Engineer: The target, a regulatory protein, is MRPLKKSIDDAGGVPDVAAACQVSPRAVYKWLSAESLPRTEYTGETDYAKRIADLATAKGKPFEADWLLVEAHPNKSQKTAA

The starting antibody Fv, numbered sequentially along each chain, is VH: DVQLQESGPSLVKPSQTLSLTCSVTGDSIRAGAWSWIRKFPGNRLEYMGYVFYNGNTSYNPSLKSRISITRDTSKNQYYLDLNSVTTEDTATYYCANYGLRYWGQGTLVTVSA VL: DIVLTQSPATLSVTPGNSVSLSCRASQSLDMALHWYQQKSHESPRLLIKYISELVSGIPSRFSGSGSGTDFTLSINSVETEDFGMYFCQQDLENPATFGGGTKLEIK

In silico complex, binder last:
């Protein structure tokens, strides 16, 4: 089970997450492929983890945004498929 | 159990506005995005657009000048308005959540003089 | 818009046999390819999301595969309730688009 994918599914899937984060669906699919949130999330430029967590909570599948930040950190996702 | 149900007229005259309501039960439209899709005669499906719970919208560019999707979260309903219809807008109209997991049963709207 | 081309347009099969339905995209889709079934007088039903993830409640005889621009829905041992229309759909770019469909019918 991949934490970021589960979090996105619990928030209603790629389309709903893209709308909530005000990004393109392509950007969210890129996060899934990288198994990580973008670097801008960790610089404080964006609040994607909070938006995803809020949406999941509204759908009855809550998790902590701080947990997602840890699990979806680019450094934790050093494995590259291919 | 999430259920969606379309309602509105089944016959609309050319040049008028096609207006439909989607009533949602078993989930709140205060979260996520909510869509309209149509199926033309001949089985072609077209994604029309969505409204996000905060009122933001995204529309198929082919419809952008004619389409409006709005919502009323207090009624747990969202709406389609398609302006200036022609016979080419005859289709079965579906409401669905944006992820297209849950669909209404569909309503046939015929545009005819 | 991303164009999805499904083939064949119609596929005749005897129940018990296995089939594969093709969907080709005009550009690479990453994971953004999903499959729907629509039986006569019913709404579309999501079968497969993210190329190969079977949706809860969908029979295991359905499977999805593919990558890039070439995708396949497979039905192992078709049952009589499987006859109907099958559509692929992309949500990588707005507007989301559907393929033209494959009609699965009894031989």
């Amino acid at each position: 089970m991949r934490p970021l994918k589960k979090s996105i599914d619990d928030a209603g899937g790629v389309p709903d997450v893209a709308a909530a984060c005000q990004v393109s669906p392509r950007a969210v699919y890129k996060w899934l492929s990288a198994e990580s949130l973008p670097r801008t999330e960790y610089t404080g430029e964006t609040d994607y983890a909070k938006r995803i967590a809020d949406l999941a909570t509204a759908k009855g599948k809550p998790f902590e945004a701080d947990w997602l930040l840890v699990e979806a950190h680019p450094n934790k996702s050093q494995k590259t498929a291919a | 159990d999430v259920q969606l149900q379309e309602s509105g007229p089944s016959l609309v005259k050319p040049s008028q506005t096609l207006s439909l309501t989607c009533s949602v039960t078993g989930d709140s439209i205060r979260a996520g995005a909510w869509s309209w899709i149509r199926k033309f005669p001949g089985n072609r499906l077209e994604y029309m657009g969505y409204v996000f719970y905060n009122g933001n919208t995204s529309y198929n560019p082919s419809l952008k000048s004619r389409i409006s999707i709005t919502r009323d979260t207090s009624k747990n309903q969202y709406y389609l308005d398609l302006n200036s219809v022609t016979t080419e807008d005859t289709a079965t109209y579906y409401c669905a959540n944006y992820g297209l997991r849950y669909w209404g049963q569909g309503t046939l709207v015929t545009v005819s003089a | 818009d991303i164009v999805l081309t499904q083939s064949p347009a119609t596929l005749s099969v005897t129940p018990g046999n296995s089939v594969s339905l093709s969907c080709r995209a005009s550009q690479s889709l990453d994971m953004a390819l999903h499959w729907y079934q629509q039986k006569s007088h019913e709404s579309p039903r999501l079968l497969i999301k993210y190329i190969s993830e079977l949706v809860s409640g969908i029979p295991s005889r359905f499977s999805g595969s593919g990558s890039g621009t070439d995708f396949t829905l497979s039905i192992n041992s078709v049952e009589t309730e499987d006859f109907g229309m099958y559509f692929c759909q992309q949500d990588l770019e707005n507007p989301a688009t559907f393929g033209g469909g494959t009609k699965l019918e009894i031989k």

What does the site look like?

Analyst: It is mostly helical. The light chain surrounds target Y29 and reaches K5, D9, R26 and S33, while the heavy chain meets P15, D16, A19, A20 and A58. All structures and binding effects here are model predictions, not experimental findings.

Engineer: What does heavy F52->S / light D91->G / light L92->N do?

Analyst: It ranks far lower, with no reliable pose. Heavy F52 covers target A19 and A20, light D91 hydrogen-bonds to target Y29, and light L92 lies against R26 and Y29. Smaller or more polar replacements probably give up that fit.

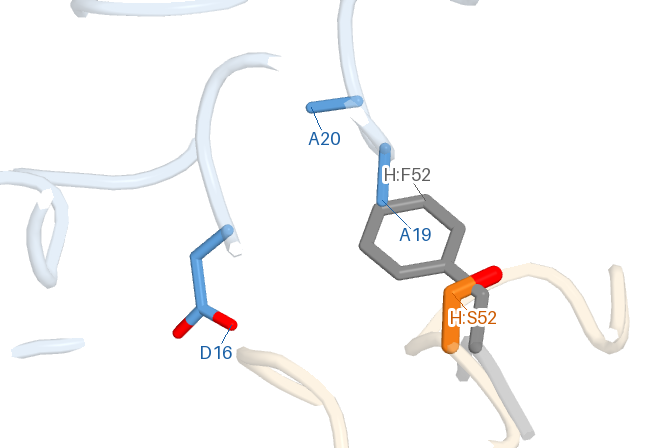
Heavy F52->S overlaid on the earlier pose near target D16, A19 and A20, with the old side chain gray, the new orange and target residues blue. The close-ups each come from a single predicted structure, whose polar contacts are dashed; only those that persist from model to model count as bonds in the text.

Engineer: And heavy N56->I / heavy Y98->K?

Analyst: The predicted effect is negative. Position 56 loses a faint contact with target Q22. Lysine 98 keeps tyrosine's contact with target P15 and adds D16 and a hydrogen bond to the G12 backbone, so the contacts don't explain the drop.

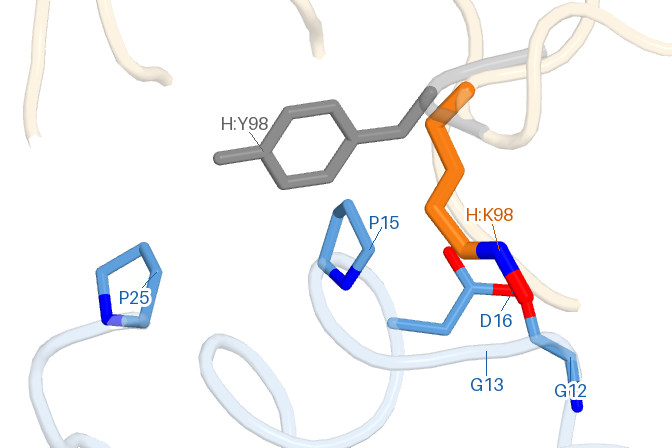
Heavy Y98->K beside target G12, P15 and D16.

Engineer: How does light D30->Y / light D91->M fare?

Analyst: It is expected to hurt badly, and its placement is uncertain. The aspartates hydrogen-bond to target S33 and Y29, respectively. Methionine is a poor substitute as an acceptor, though either mutation could be responsible.

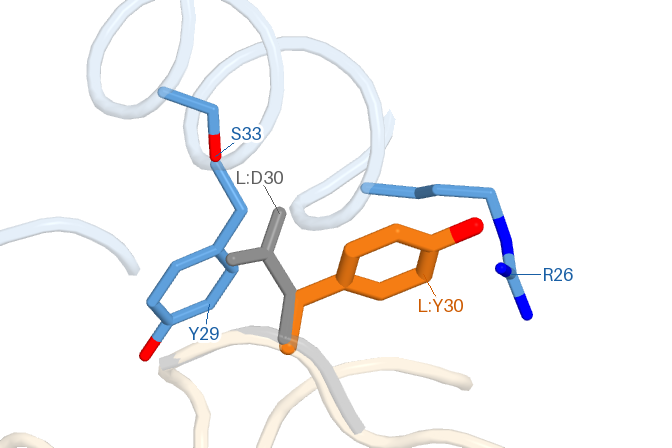
Light D30->Y overlaid on the earlier pose near target R26, Y29 and S33.

Engineer: What about light D30->E / light M31->D / light E93->D?

Analyst: A large predicted loss, without a dependable pose. Aspartate 31 puts charge where methionine touches target Y29 and L32. The other mutations alter the reach of acids that bond to target S33 and R26, which may also matter.

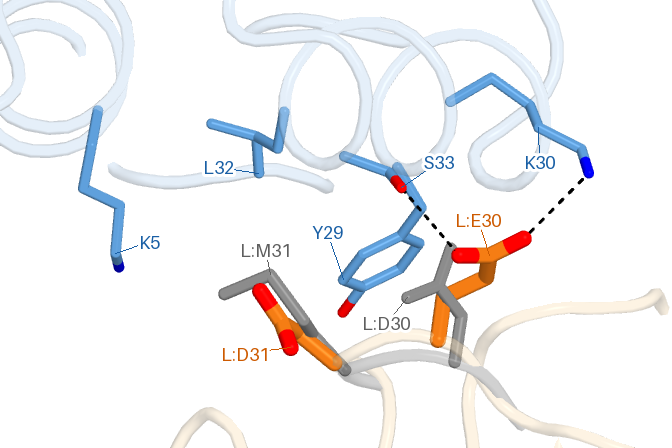
Light D30->E / light M31->D near target Y29, L32 and S33.

Engineer: Take heavy N56->Q / heavy S58->Y / heavy G99->S.

Analyst: The ranking is essentially unchanged. Glutamine, like asparagine, only grazes target Q22, and position 58 makes no lasting contact either way. Serine 99 sits more firmly against target P15, but the starting design remains the current lead.

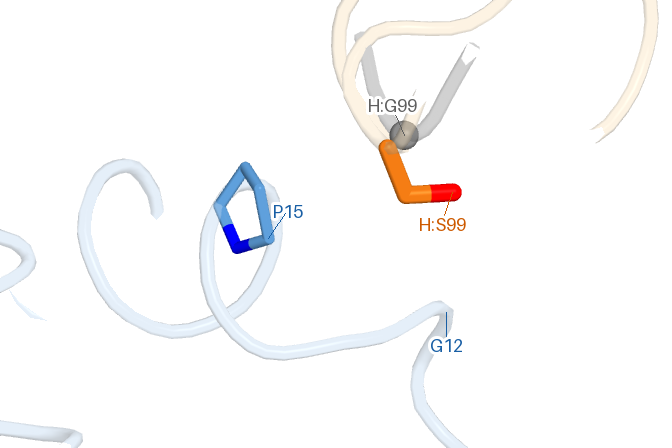
Heavy G99->S beside target G12 and P15.

Engineer: What happens with heavy F52->G / light A32->P?

Analyst: It is predicted to weaken binding sharply, and no clear pose emerges. Glycine removes the ring over target A19 and A20, while proline may distort the loop where light A32 meets target Y29.

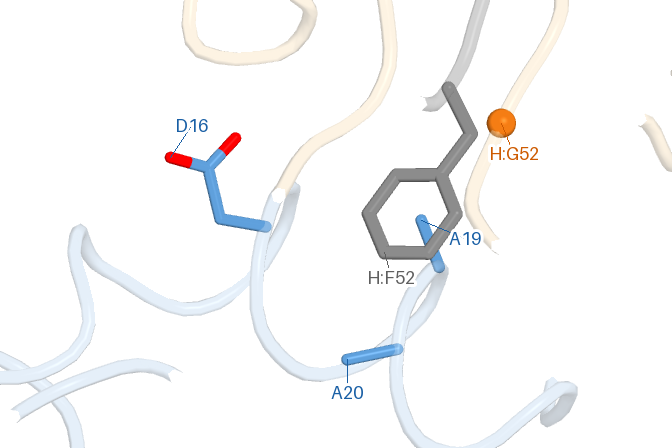
Heavy F52->G near target D16, A19 and A20.

Engineer: And light Q27->N / light D30->Y?

Analyst: It ranks about level. The shorter asparagine loses the hydrogen bond to target R26, and tyrosine trades the S33 bond for packing against Y29, K30 and S33. Light M31 gains target K5, while the heavy A33 bond to target D16 and light Y50 bond to target D9 disappear. Since tyrosine 30 is tolerated here, suspicion for the earlier loss shifts to light D91->M.

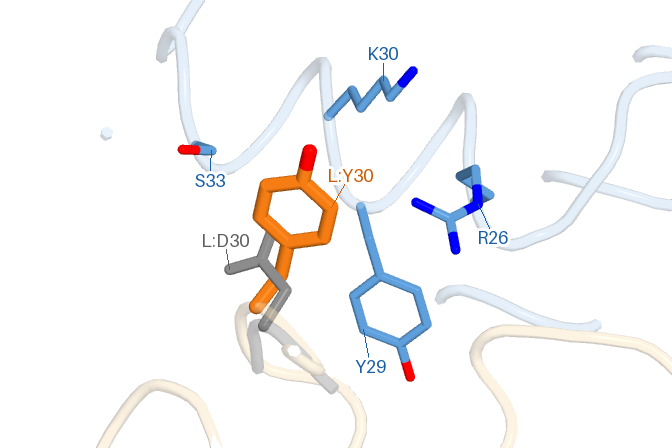
Light D30->Y beside target Y29, K30 and S33.

Engineer: How about heavy Y50->K / heavy G99->Y / light E53->M?

Analyst: The predicted effect is strongly negative, and the pose is unresolved. The mutations remove a ring against target A19 and a salt bridge to target K5. Tyrosine may also crowd target P15, which glycine 99 just brushes.

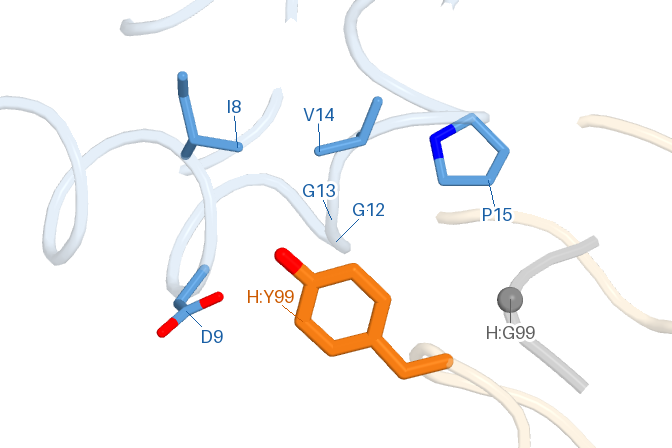
Heavy G99->Y near target G12, G13, V14 and P15.

Engineer: What comes of light D30->S / light Y50->S?

Analyst: This ranks much lower and cannot be placed reliably. Light D30 bonds to target S33 but has proved replaceable. The likelier cost is light Y50, which lies against target K5, V14 and Y29 and hydrogen-bonds to D9, a span serine cannot cover.

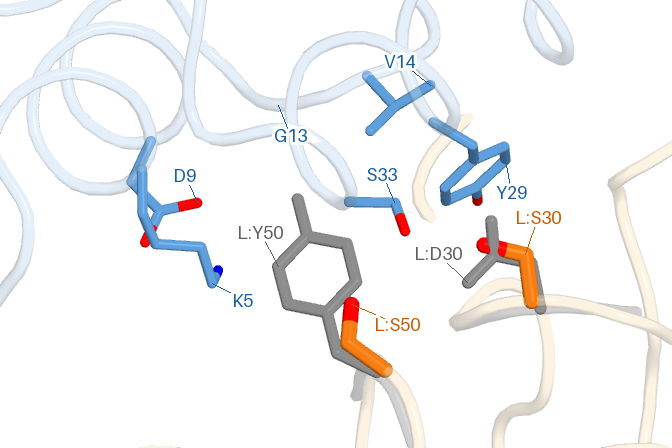
Light D30->S / light Y50->S near target K5, D9, V14, Y29 and S33.

Engineer: And light A32->V / light Y50->D?

Analyst: It is expected to hurt greatly, with no trustworthy pose. Aspartate removes that same ring and puts negative charge near target D9. Branched valine may crowd target Y29, where alanine fits.

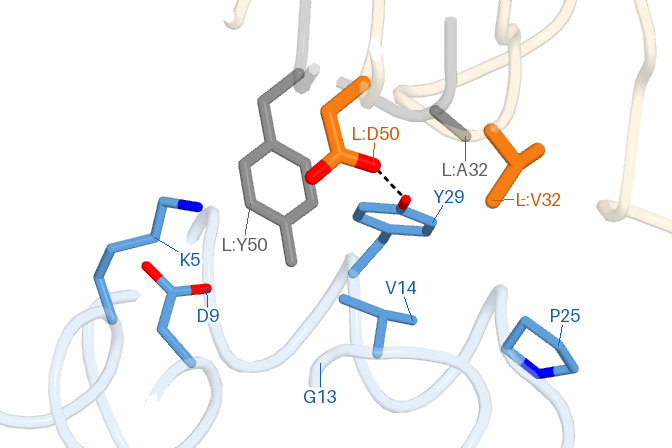
Light A32->V / light Y50->D near target D9, V14 and Y29.

Engineer: What does heavy Y98->N / heavy G99->S / light L92->I give?

Analyst: It ranks higher and becomes the current lead. Asparagine 98 keeps the target P15 contact and adds a hydrogen bond to D16, while serine 99 skims G12 and P15. Isoleucine retains leucine's packing against target R26 and Y29 and the backbone bond to R26, though light Q27 loses its R26 bond. The new polar contact may help, but no mutation is tested alone.

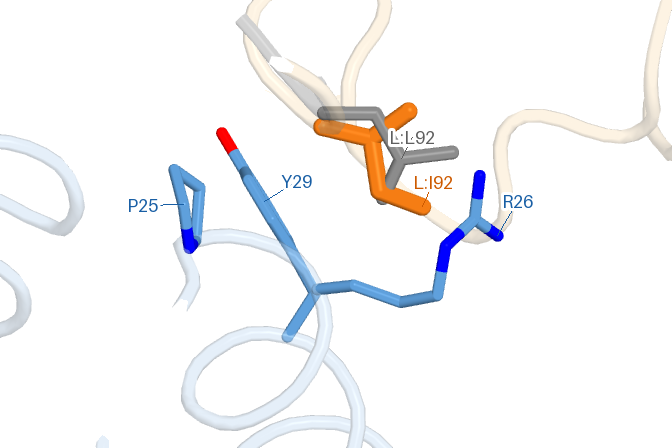
Light L92->I beside target P25, R26 and Y29.

Engineer: From there, light S28->K / light E53->G / light I92->A?

Analyst: A large predicted loss. Position 28 goes from grazing target R26 to a backbone hydrogen bond with it, and light E93 gains packing there. However, glycine loses the target K5 salt bridge, alanine no longer reaches Y29, and light D30 loses its S33 bond. Those losses seem to dominate.

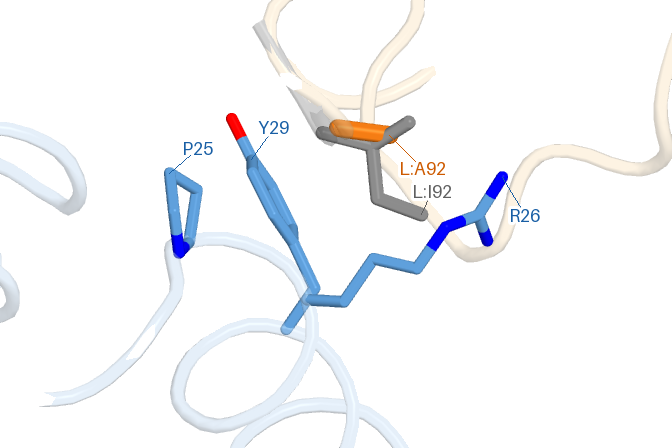
Light I92->A beside target P25, R26 and Y29.

Engineer: What about heavy R101->D / light M31->E / light D91->F?

Analyst: It ranks far below the current lead. Heavy 101 makes no stable contact either way, and glutamate 31 keeps target Y29 but loses L32. Phenylalanine 91 meets target V14 and P15 instead of bonding to Y29. The light H34 bond to Y29 and light D30 bond to S33 also vanish. Target Y29's hydroxyl probably needs polar partners.

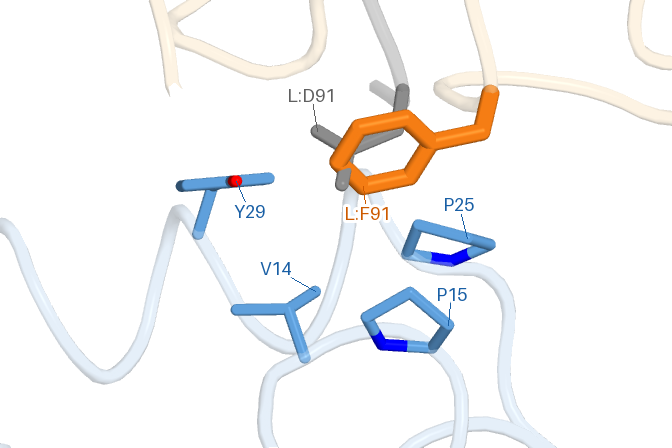
Light D91->F among target V14, P15, P25 and Y29.

Engineer: And heavy A31->S / heavy R101->A / light M31->K?

Analyst: The predicted effect is neutral. Serine swaps packing against target A58 for light contact with L55, A58 and K59, and position 101 still makes no lasting contact. Lysine only grazes target Y29, so methionine's packing against Y29 and L32 seems dispensable.

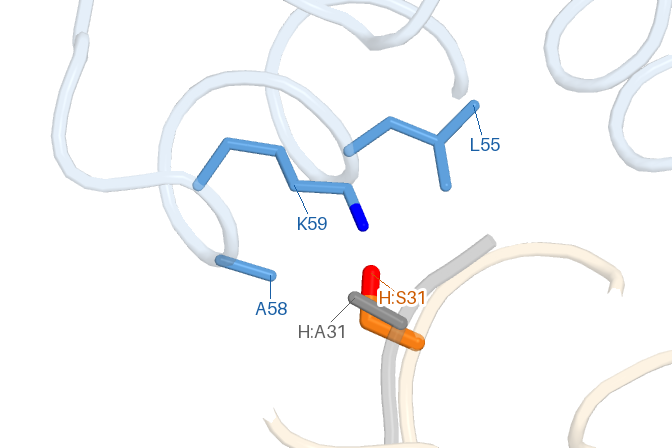
Heavy A31->S near target L55, A58 and K59.

Engineer: How does light D30->Y / light M31->L compare?

Analyst: No real change is predicted. Tyrosine replaces the target S33 hydrogen bond with packing against K30 and S33, leucine keeps Y29 but loses L32, and light Q27 regains its bond to target R26. This edge appears permissive.

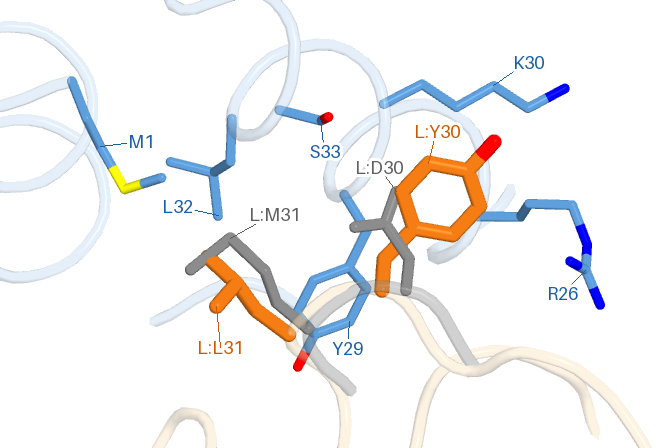
Light D30->Y / light M31->L near target Y29, K30, L32 and S33.

Engineer: What about heavy N56->R / light A32->G?

Analyst: It is predicted to strengthen binding and becomes the current lead. Where asparagine only brushes target Q22, the longer arginine rests against it and hydrogen-bonds to the A19 backbone. Glycine eases away from target Y29, while light D30 gains packing against Y29, light D91 gains P15, and light Q27 bonds to R26. Added reach, added room or both could be responsible.

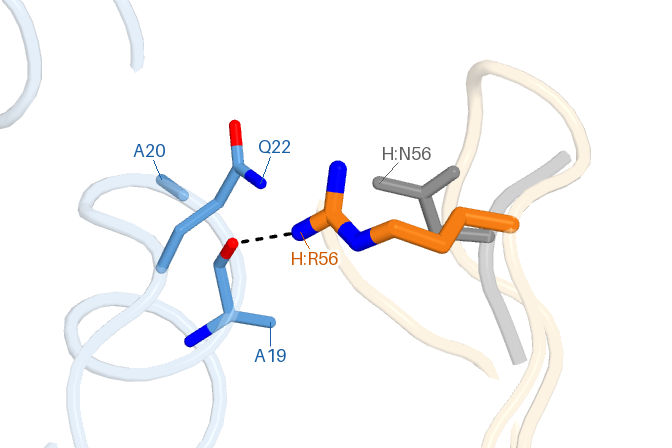
Heavy N56->R beside target A19, A20 and Q22.

Engineer: Which design is best overall?

Analyst: That one, carrying heavy N56->R / heavy Y98->N / heavy G99->S / light A32->G / light L92->I. It ranks far above the start, with a confidently predicted interface in which heavy N98 now bonds to the target P15 backbone. Its sequence is VH: DVQLQESGPSLVKPSQTLSLTCSVTGDSIRAGAWSWIRKFPGNRLEYMGYVFYNGRTSYNPSLKSRISITRDTSKNQYYLDLNSVTTEDTATYYCANNSLRYWGQGTLVTVSA VL: DIVLTQSPATLSVTPGNSVSLSCRASQSLDMGLHWYQQKSHESPRLLIKYISELVSGIPSRFSGSGSGTDFTLSINSVETEDFGMYFCQQDIENPATFGGGTKLEIK

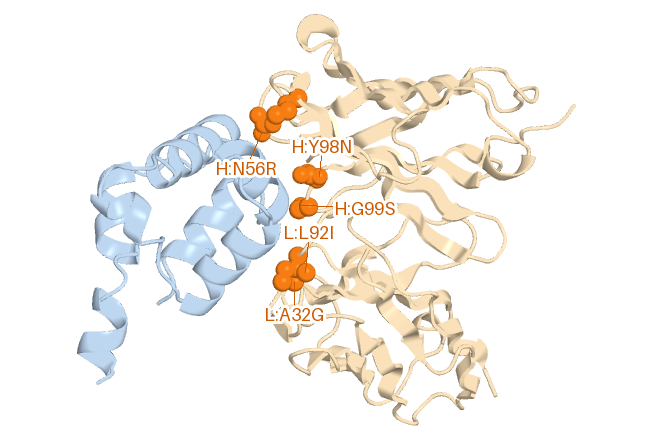
The final complex, with the target pale blue, the binder pale orange and side chains that differ from the start as orange spheres.

Engineer: So what does this target want from a binder?

Analyst: The predictions favor enclosing target Y29 with hydrogen-bonding partners at light 34 and 91, an aromatic at light 50, a branched hydrophobic residue at light 92 and a tiny one at light 32. Acids at light 53 and 93 pair with target K5 and R26. On the heavy chain, they favor rings at 50 and 52 over target A19 and A20, arginine at 56, and small polar residues at 98 and 99 near target P15.

Light 30 and 31 tolerate more variety, although both variants with an acid at 31 rank far lower. Since the mutations come in groups, individual effects are inferred, but the predictions argue against shrinking heavy F52 or light Y50 and I92, removing the acid at light 53 or 91, and crowding target Y29 from light 32.